# Design review of a minibinder against 3-hydroxylacyl-ACP dehydratase

The target was 3-hydroxylacyl-ACP dehydratase from the Telluria group.

Target sequence: MAMHDAAPYLPHGGAMRLIDRVADDGSAYATIRADNPFLLPAGLPAWVGLEYMAQGVAAAHNLRARRAGASRPGVITSFKALRCQREWLDPALGLTVSSELLHADGGHAVSACRLWQGGQEVASVTLYTKEHDAGGQA

Starting binder sequence: MDFKVRLVKRGNTNYAVIENEDGNQLARPLYVDEDGEVPDVSYDGGEAEPVDEDEVDLDALLARLRR

Structure prediction before any mutation:
């Protein structure tokens, strides 16, 4: 399974680009870097997982779109059922984003997204996305 | 951990602003299809609350998050 630097597939820069790599199967990977702007002495608040999952899905979509020669980036229109199974994420462990496509029609998609740390699900959300004309952001 | 999600519109862009009691905040842009449409956002705490732009210092938040 090939892994790719996520930076070319996300508009975020510096400390706000949370995803390190994206795989051909749509999985995304991150370390919790020391410059993470949400980091607290107790750890990383688990609700930040929303942004990890959002960026992971966007990077995976944009990788797929670029490989197909498409010029329509994917953007997030809404999210539902954000759940945090823990209060804190452990900054010493990496994060994995996985997603399962639930529905796709007419450039719109619904995905069940999960965030994993140490082999356990730590957060989940249902993301609603669409293909967007040039100028949109993930 | 308790957190709340609010919806803030600036121009044609909606933001989900997530905050907790420790003062950390995140702004996540959401791109709806039509002008004036409110994104349907939910979490364990219920549905996100729409608020006026002046109830959130969105400029300060976005500037901080760009670093």
């Amino acid at each position: 399974m090939a892994m790719h630097d996520a930076a070319p597939y996300l508009p975020h820069g510096g400390a706000m680009r949370l995803i390190d790599r994206v795989a051909d199967d749509g999985s995304a990977y991150a370390t919790i870097r020391a410059d993470n702007p949400f980091l607290l002495p107790a750890g990383l608040p688990a609700w930040v997982g929303l942004e990890y999952m959002a960026q992971g899905v966007a990077a995976a979509h944009n990788l797929r779109a670029r490989r197909a020669g498409a010029s329509r980036p994917g953007v997030i229109t809404s999210f539902k059922a954000l759940r945090c199974q823990r209060e804190w994420l452990d900054p010493a462990l990496g994060l994995t984003v996985s997603s399962e496509l639930l529905h796709a029609d007419g450039g719109h998609a619904v995905s069940a997204c999960r965030l994993w740390q140490g082999g356990q699900e730590v957060a989940s959300v249902t993301l609603y996305t669409k293909e967007h004309d040039a100028g949109g952001q993930a | 951990m308790d957190f709340k999600v609010r919806l803030v519109k600036r121009g044609n862009t909606n933001y989900a602003v997530i905050e907790n009691e420790d003062g950390n905040q995140l702004a996540r842009p959401l791109y709806v299809d039509e002008d004036g449409e409110v994104p349907d956002v939910s979490y364990d705490g219920g549905e996100a609350e729409p608020v006026d732009e002046d109830e959130v210092d969105l400029d300060a938040l976005l500037a901080r998050l760009r670093r």

All structures here were computed, and the effect of each change was inferred from those predictions rather than measured.

Mutant 1. Arg28→Phe + Val32→Ser. Binder Arg28, on the third strand, formed a salt bridge with target Glu51 and a hydrogen bond to the Ala138 backbone; the backbone of loop residue Val32 bonded to target Lys130. The predicted stability of the complex was about unchanged, and the starting design remained the running best. Phe28 lay against target Leu50, Ala54, Ile76 and Phe79, while Ser32 made no lasting contact. Nonpolar packing may have offset the lost polar bonds.

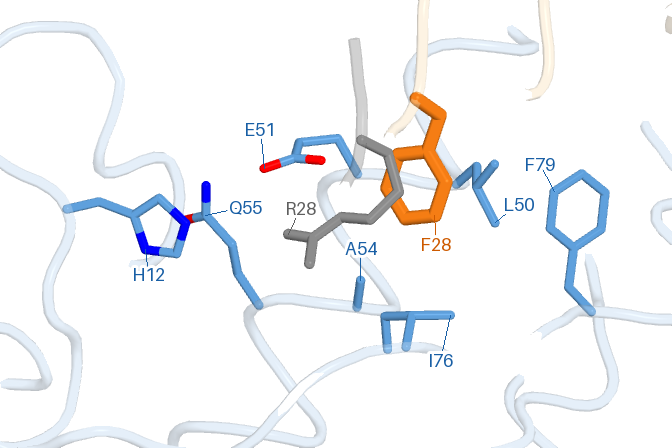
Arg28→Phe near target Leu50, Glu51, Ile76 and Phe79, with the old side chain gray, the new one orange and target residues blue. These views use one predicted model apiece and draw its polar contacts as dashes; the description keeps to bonds found in a majority of the models.

Mutant 2. Tyr43→Arg. This binder loop tyrosine rested on target Leu82. The mutant was predicted to bind far less readily and was dropped. No reliable bound arrangement emerged, so its contacts could not be read, but a charged side chain was probably a poor substitute for a ring against leucine.

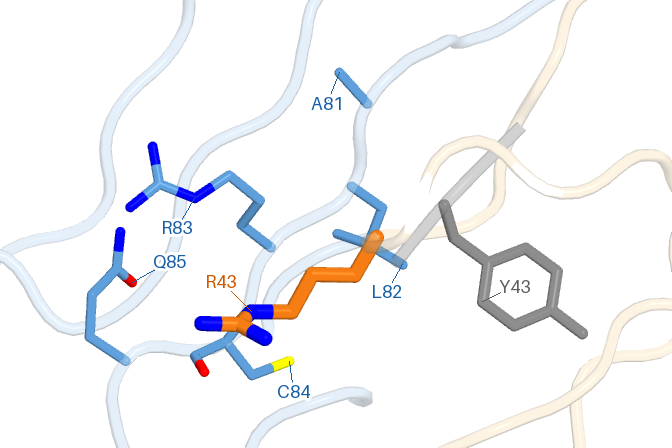
Tyr43→Arg, laid onto the earlier design's pose, near target Leu82 and Arg83.

Mutant 3. Leu30→Ala. Leu30, on the binder's third strand, covered target strand residues Ile76, Thr77 and Ser78. The change was predicted to strongly disfavor complex formation, and Leu30 stayed. Again the binder could not be placed with confidence. A methyl group was presumably too small to cover that surface.

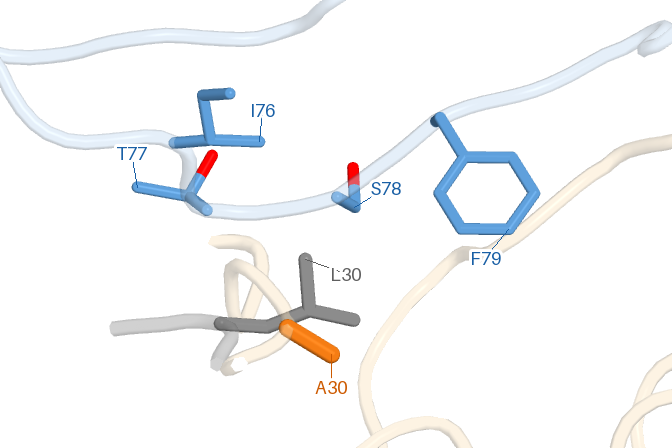
Leu30→Ala, laid onto the earlier design's pose, beside target Ile76, Thr77 and Ser78.

Mutant 4. Tyr43→Met. This change also replaced the ring lying on target Leu82. The mutant was expected to bind less avidly than the running best and was set aside. Met43 still touched Leu82, although binder Asn24 lost target Leu40. Together with the arginine result, this suggested that a flexible nonpolar chain was tolerated better than a charge, but that a broad ring fitted best.

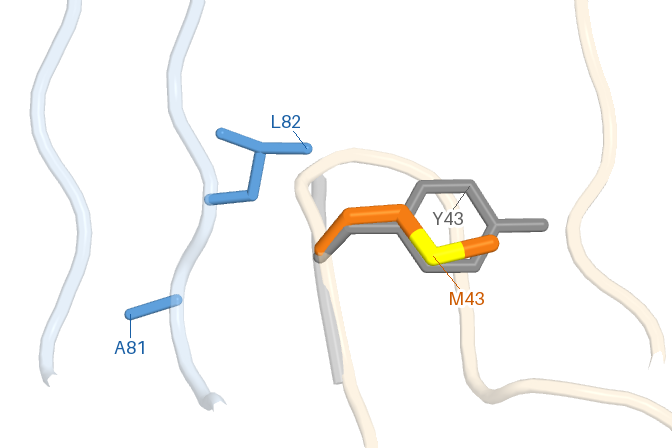
Tyr43→Met beside target Ala81 and Leu82.

Mutant 5. Leu26→Ile + Asp33→Asn. Leu26, on the binder's third strand, touched target Phe38, Trp47 and Glu51, and loop residue Asp33 paired with target Lys130. The changes destabilized the modelled complex and were not kept. Ile26 no longer reached Glu51, and neutral Asn33 gave up the salt bridge, only grazing target Thr77. Binder Asn24 and Tyr31 also lost contacts. Either the earlier branching or the missing charge could have been responsible.

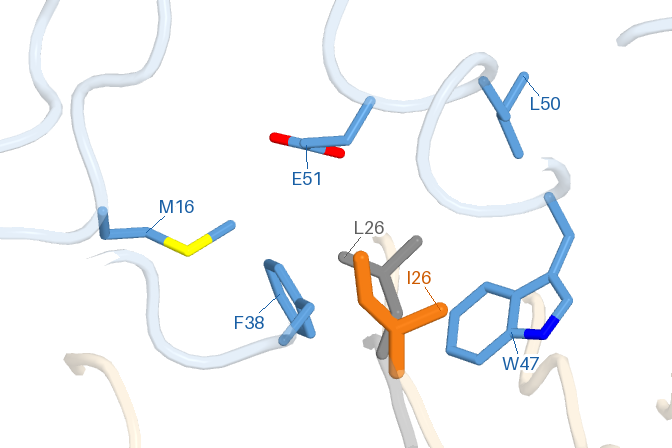
Leu26→Ile near target Phe38, Trp47 and Glu51.

Mutant 6. Asn20→Asp + Asp44→Glu. Asn20, on the binder's second strand, only brushed target Pro45 and Trp47. Loop residue Asp44 made backbone hydrogen bonding with target Leu82 and leaned on Arg83. The binder was now predicted to bind far more readily, and this became the running best. Asp20 packed against and hydrogen-bonded to Trp47, whose indole NH is a natural partner for a carboxylate. Glu44 kept the Leu82 pairing and added a bond to the target's Cys84 backbone. Either new bond could have contributed.

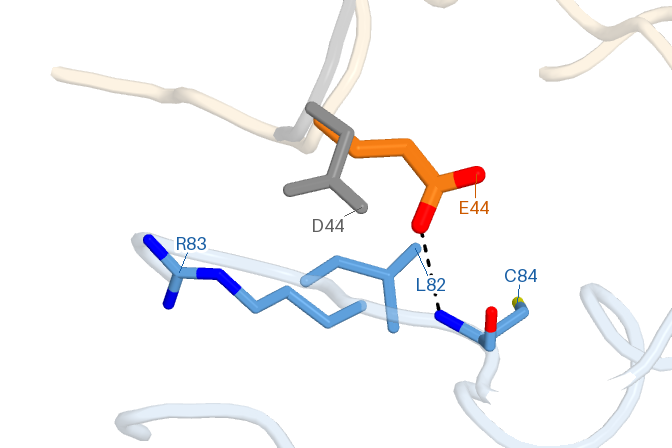
Asp44→Glu beside target Leu82, Arg83 and Cys84.

Mutant 7. Asp22→Arg + Leu26→Met. Binder loop residue Asp22 had scant contact with target Leu40, while Leu26 sat on target Phe38, Trp47 and Glu51. The pair was predicted to favor complex formation and joined the running best. Arg22 reached target Trp88, Met26 added target Val48 to the leucine's partners, and binder Met1 regained a contact with target Glu87. Both longer side chains plausibly covered more surface, though their effects were not separated.

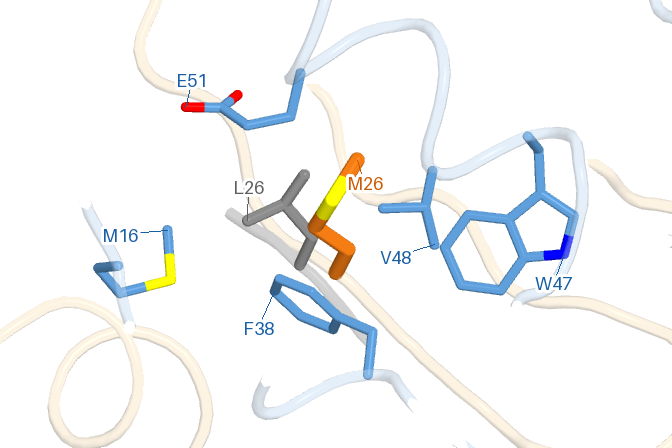
Leu26→Met among target Phe38, Trp47, Val48 and Glu51.

Mutant 8. Asn24→Leu. Asn24, on the binder's third strand, lay against target Leu40 and Trp47. The mutant was expected to bind about as avidly as the running best and was not adopted. Leu24 kept Trp47 and exchanged Leu40 for Phe38 and Pro45, apparently an even trade.

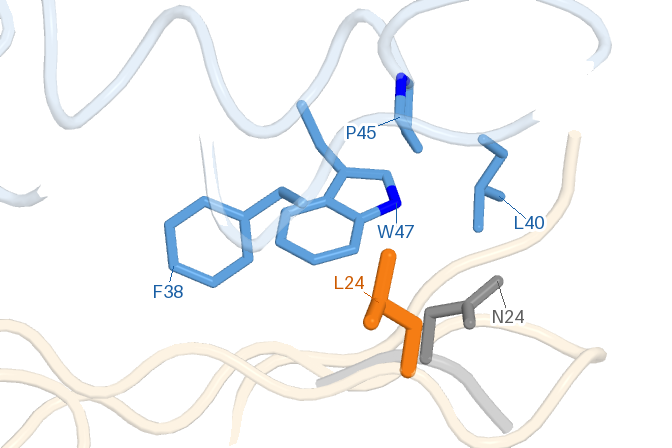
Asn24→Leu near target Phe38, Leu40, Pro45 and Trp47.

Mutant 9. Met26→Ser. Binder Met26 spanned target Phe38, Trp47, Val48 and Glu51. The computed complex was less stable, so methionine stayed. Ser26 retained the aromatic neighbors but fell short of Val48 and Glu51, probably leaving this largely nonpolar site underfilled.

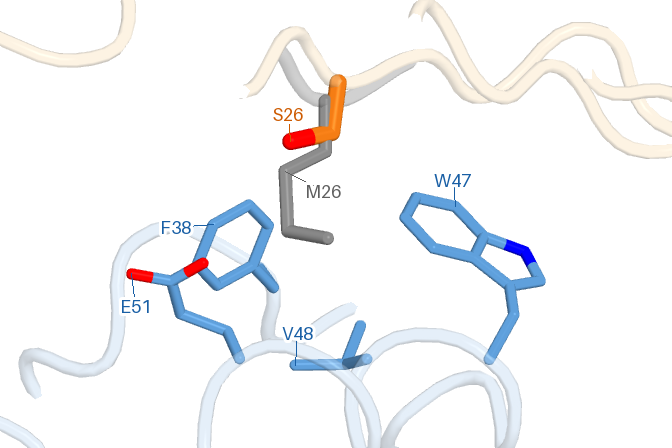
Met26→Ser near target Phe38, Trp47, Val48 and Glu51.

Mutant 10. Asp20→Asn + Arg28→Phe. Binder Asp20 held the hydrogen bond to target Trp47, and Arg28 the salt bridge to target Glu51. The mutant was predicted to bind far less readily and was discarded. Asn20 scarcely met Trp47, while Phe28 packed against target Leu50, Glu51, Ala54, Ile76 and Phe79. Because Phe28 had been tolerated in mutant 1, suspicion fell on position 20, although neither change was tested alone here.

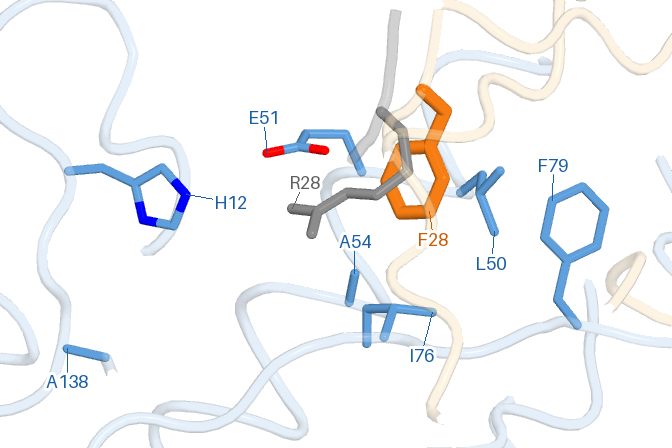
Arg28→Phe among target Leu50, Glu51, Ala54, Ile76 and Phe79.

Mutant 11. Ser42→Thr. Binder loop residue Ser42 paired backbone to backbone with target Phe79, Ala81 and Leu82, and made a further bond to the Ala81 backbone. The change likely left complex formation unaffected, and the running best stood. Thr42 preserved all these bonds, as might be expected when the main chain and hydroxyl are both retained.

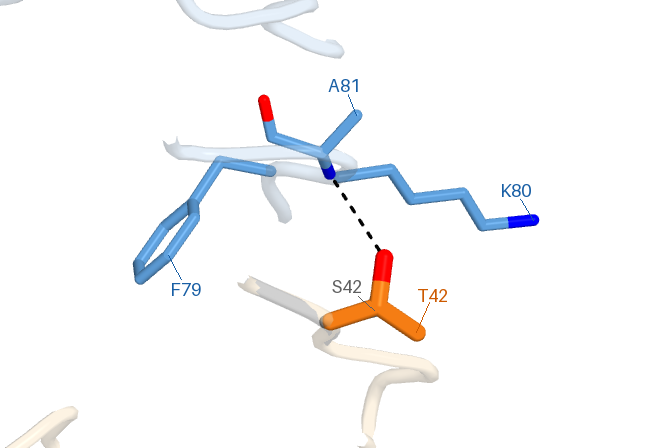
Ser42→Thr beside target Phe79, Lys80 and Ala81.

Mutant 12. Asp20→Leu. Binder Asp20 both touched and hydrogen-bonded to target Trp47. The mutant was expected to bind far less avidly than the running best and was dropped. Leu20 packed against target Pro45 and Trp47 but could not accept the bond, and binder Met1, Arg22 and Met26 lost contacts. This single change suggested that nonpolar bulk of similar size could not replace the carboxylate.

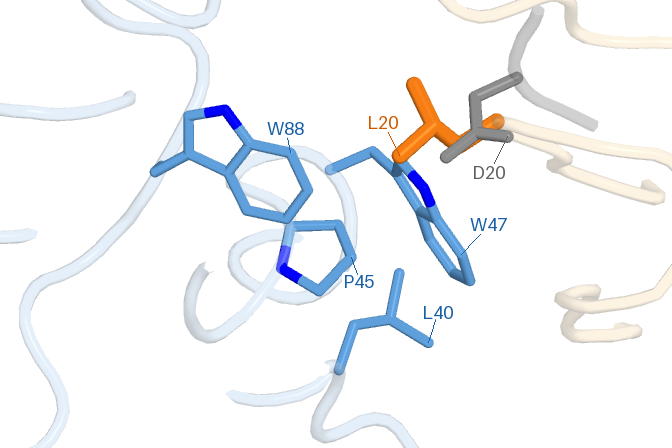
Asp20→Leu near target Pro45 and Trp47.

Mutant 13. Arg28→Tyr + Arg67→Phe. Binder Arg28 engaged target Glu51 and Ala138, while the terminal Arg67 just skimmed target Gly13, Ala15 and Met16. The changes greatly destabilized the predicted complex and were not kept. Tyr28 traded the salt bridge for hydrogen bonds to Glu51 and packed against it and target Leu50 and Ile76. Phe67 found no stable partner, and binder Leu30 lost target Ser78. With a ring tolerated at position 28 in mutant 1, these contacts did not explain so large a loss.

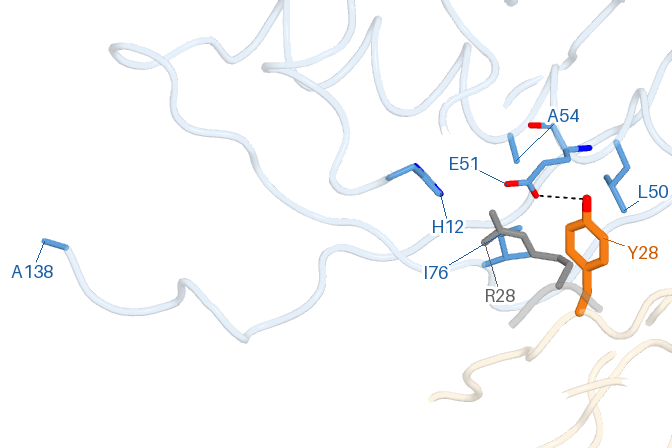
Arg28→Tyr near target Leu50, Glu51 and Ile76.

Mutant 14. Arg22→Glu + Ser42→Asp. Binder Arg22 rested on target Trp88, and Ser42 bonded to the backbone of target Phe79, Ala81 and Leu82. The mutant was predicted to bind about as before, leaving the running best in place. Glu22 had no persistent contact, while Asp42 kept the Phe79 and Ala81 bonds, lost Leu82 and touched target Lys80. The Trp88 contact seemed dispensable, unless the two changes offset each other.

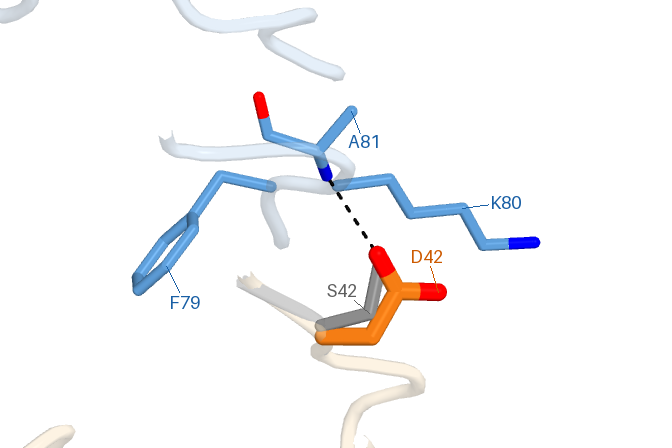
Ser42→Asp beside target Phe79, Lys80 and Ala81.

Mutant 15. Asp20→Ser. This change again replaced the binder carboxylate bonded to target Trp47. It was predicted to disfavor complex formation, and Asp20 stayed. The shorter serine hardly reached Trp47. It cost less than leucine had, perhaps because a small polar group was easier to accommodate, but no alternative tried here made the hydrogen bond.

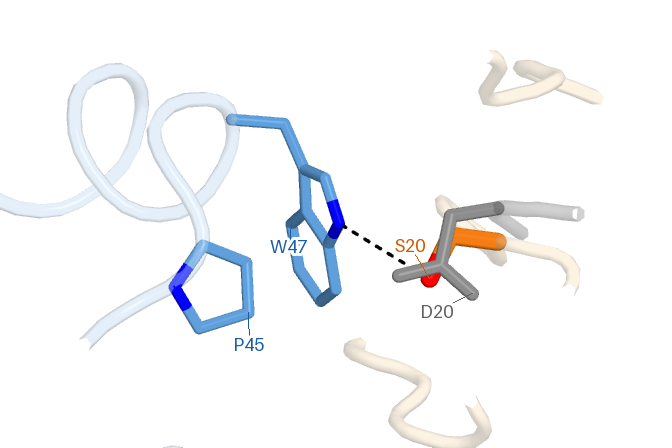
Asp20→Ser near target Pro45 and Trp47.

Mutant 16. Met26→Phe + Asp40→Trp. Binder Met26 filled the site around target Trp47 and Val48, and loop residue Asp40 formed a salt bridge with target Lys80. The mutant was expected to bind less avidly than the running best and was set aside. Phe26 gained target Met16 but lost Val48. Trp40 still touched Lys80 and bonded through its backbone to target Ser78, but the salt bridge was gone. The rigid ring at position 26, the lost charge, or both may have been responsible.

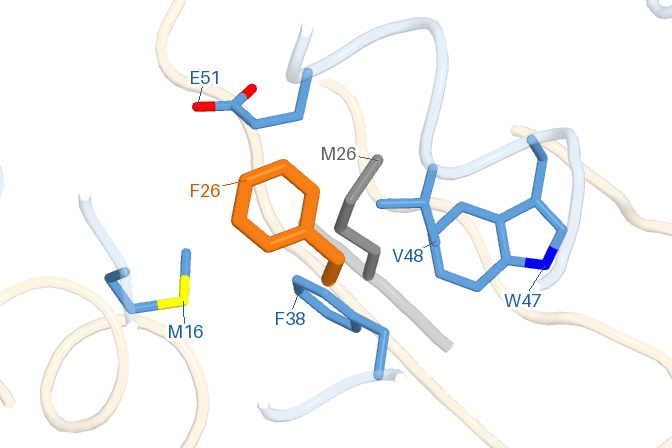
Met26→Phe among target Met16, Phe38, Trp47, Val48 and Glu51.

Mutant 17. Leu65→Gln. Leu65, on the binder's helix, touched target Met16. The change stabilized the modelled complex and was carried forward. Gln65 contacted both Met16 and target Phe38, and binder Met26 extended to target Leu50. Glutamine may have suited the interface edge by offering both packing and a polar tip, but Leu65 had also reached Phe38 in poorer mutants, so that contact alone did not explain the gain.

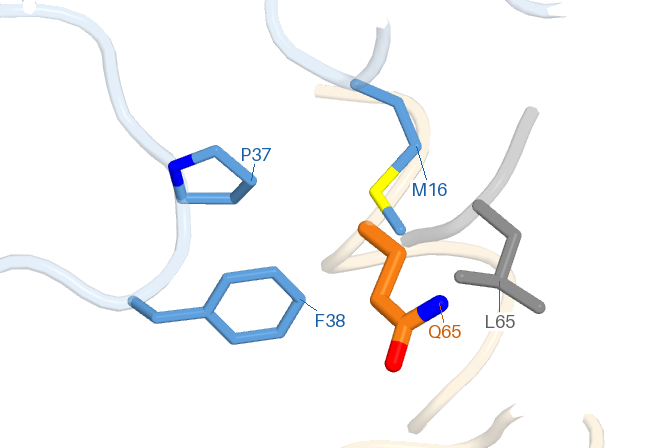
Leu65→Gln near target Met16, Pro37 and Phe38.

Mutant 17 was the best design overall and was predicted to bind far better than the start, with a confidently modelled interface. It carried Asn20→Asp + Asp22→Arg + Leu26→Met + Asp44→Glu + Leu65→Gln.

Final binder sequence: MDFKVRLVKRGNTNYAVIEDERGNQMARPLYVDEDGEVPDVSYEGGEAEPVDEDEVDLDALLARQRR

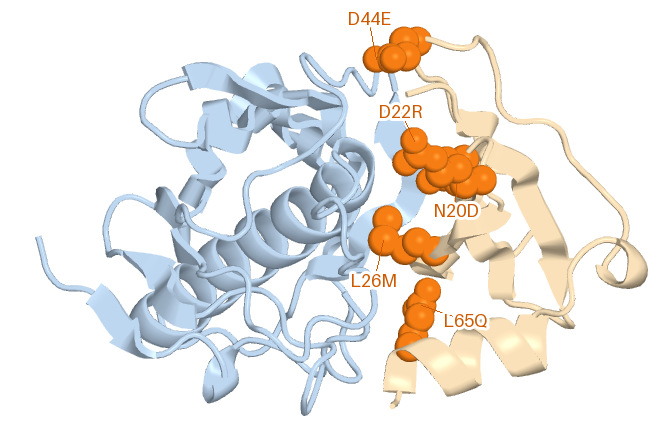
The whole final complex, with the target pale blue, the binder pale orange and side chains that differ from the start as orange spheres.

The predictions favored a binder that covered the target's Phe38 and Trp47 patch while pairing its backbone with the stretch from Ile76 to Leu82. The clearest side-chain preferences were binder Asp20 bonded to target Trp47, Leu30 over target Ile76 to Ser78, and Tyr43 on target Leu82. They also favored a long, flexible, nonpolar residue at binder position 26 and glutamine at 65. Glu44 and the acidic Asp33 and Asp40 belonged to the best design, but none was tested alone. Binder positions 22, 24 and 42 appeared tolerant, and aromatic replacements for Arg28 brought no predicted gain in any combination tried. The changes to avoid, by these predictions, were removing the carboxylate at 20, shrinking 26 or 30, and replacing the ring at 43, especially with arginine.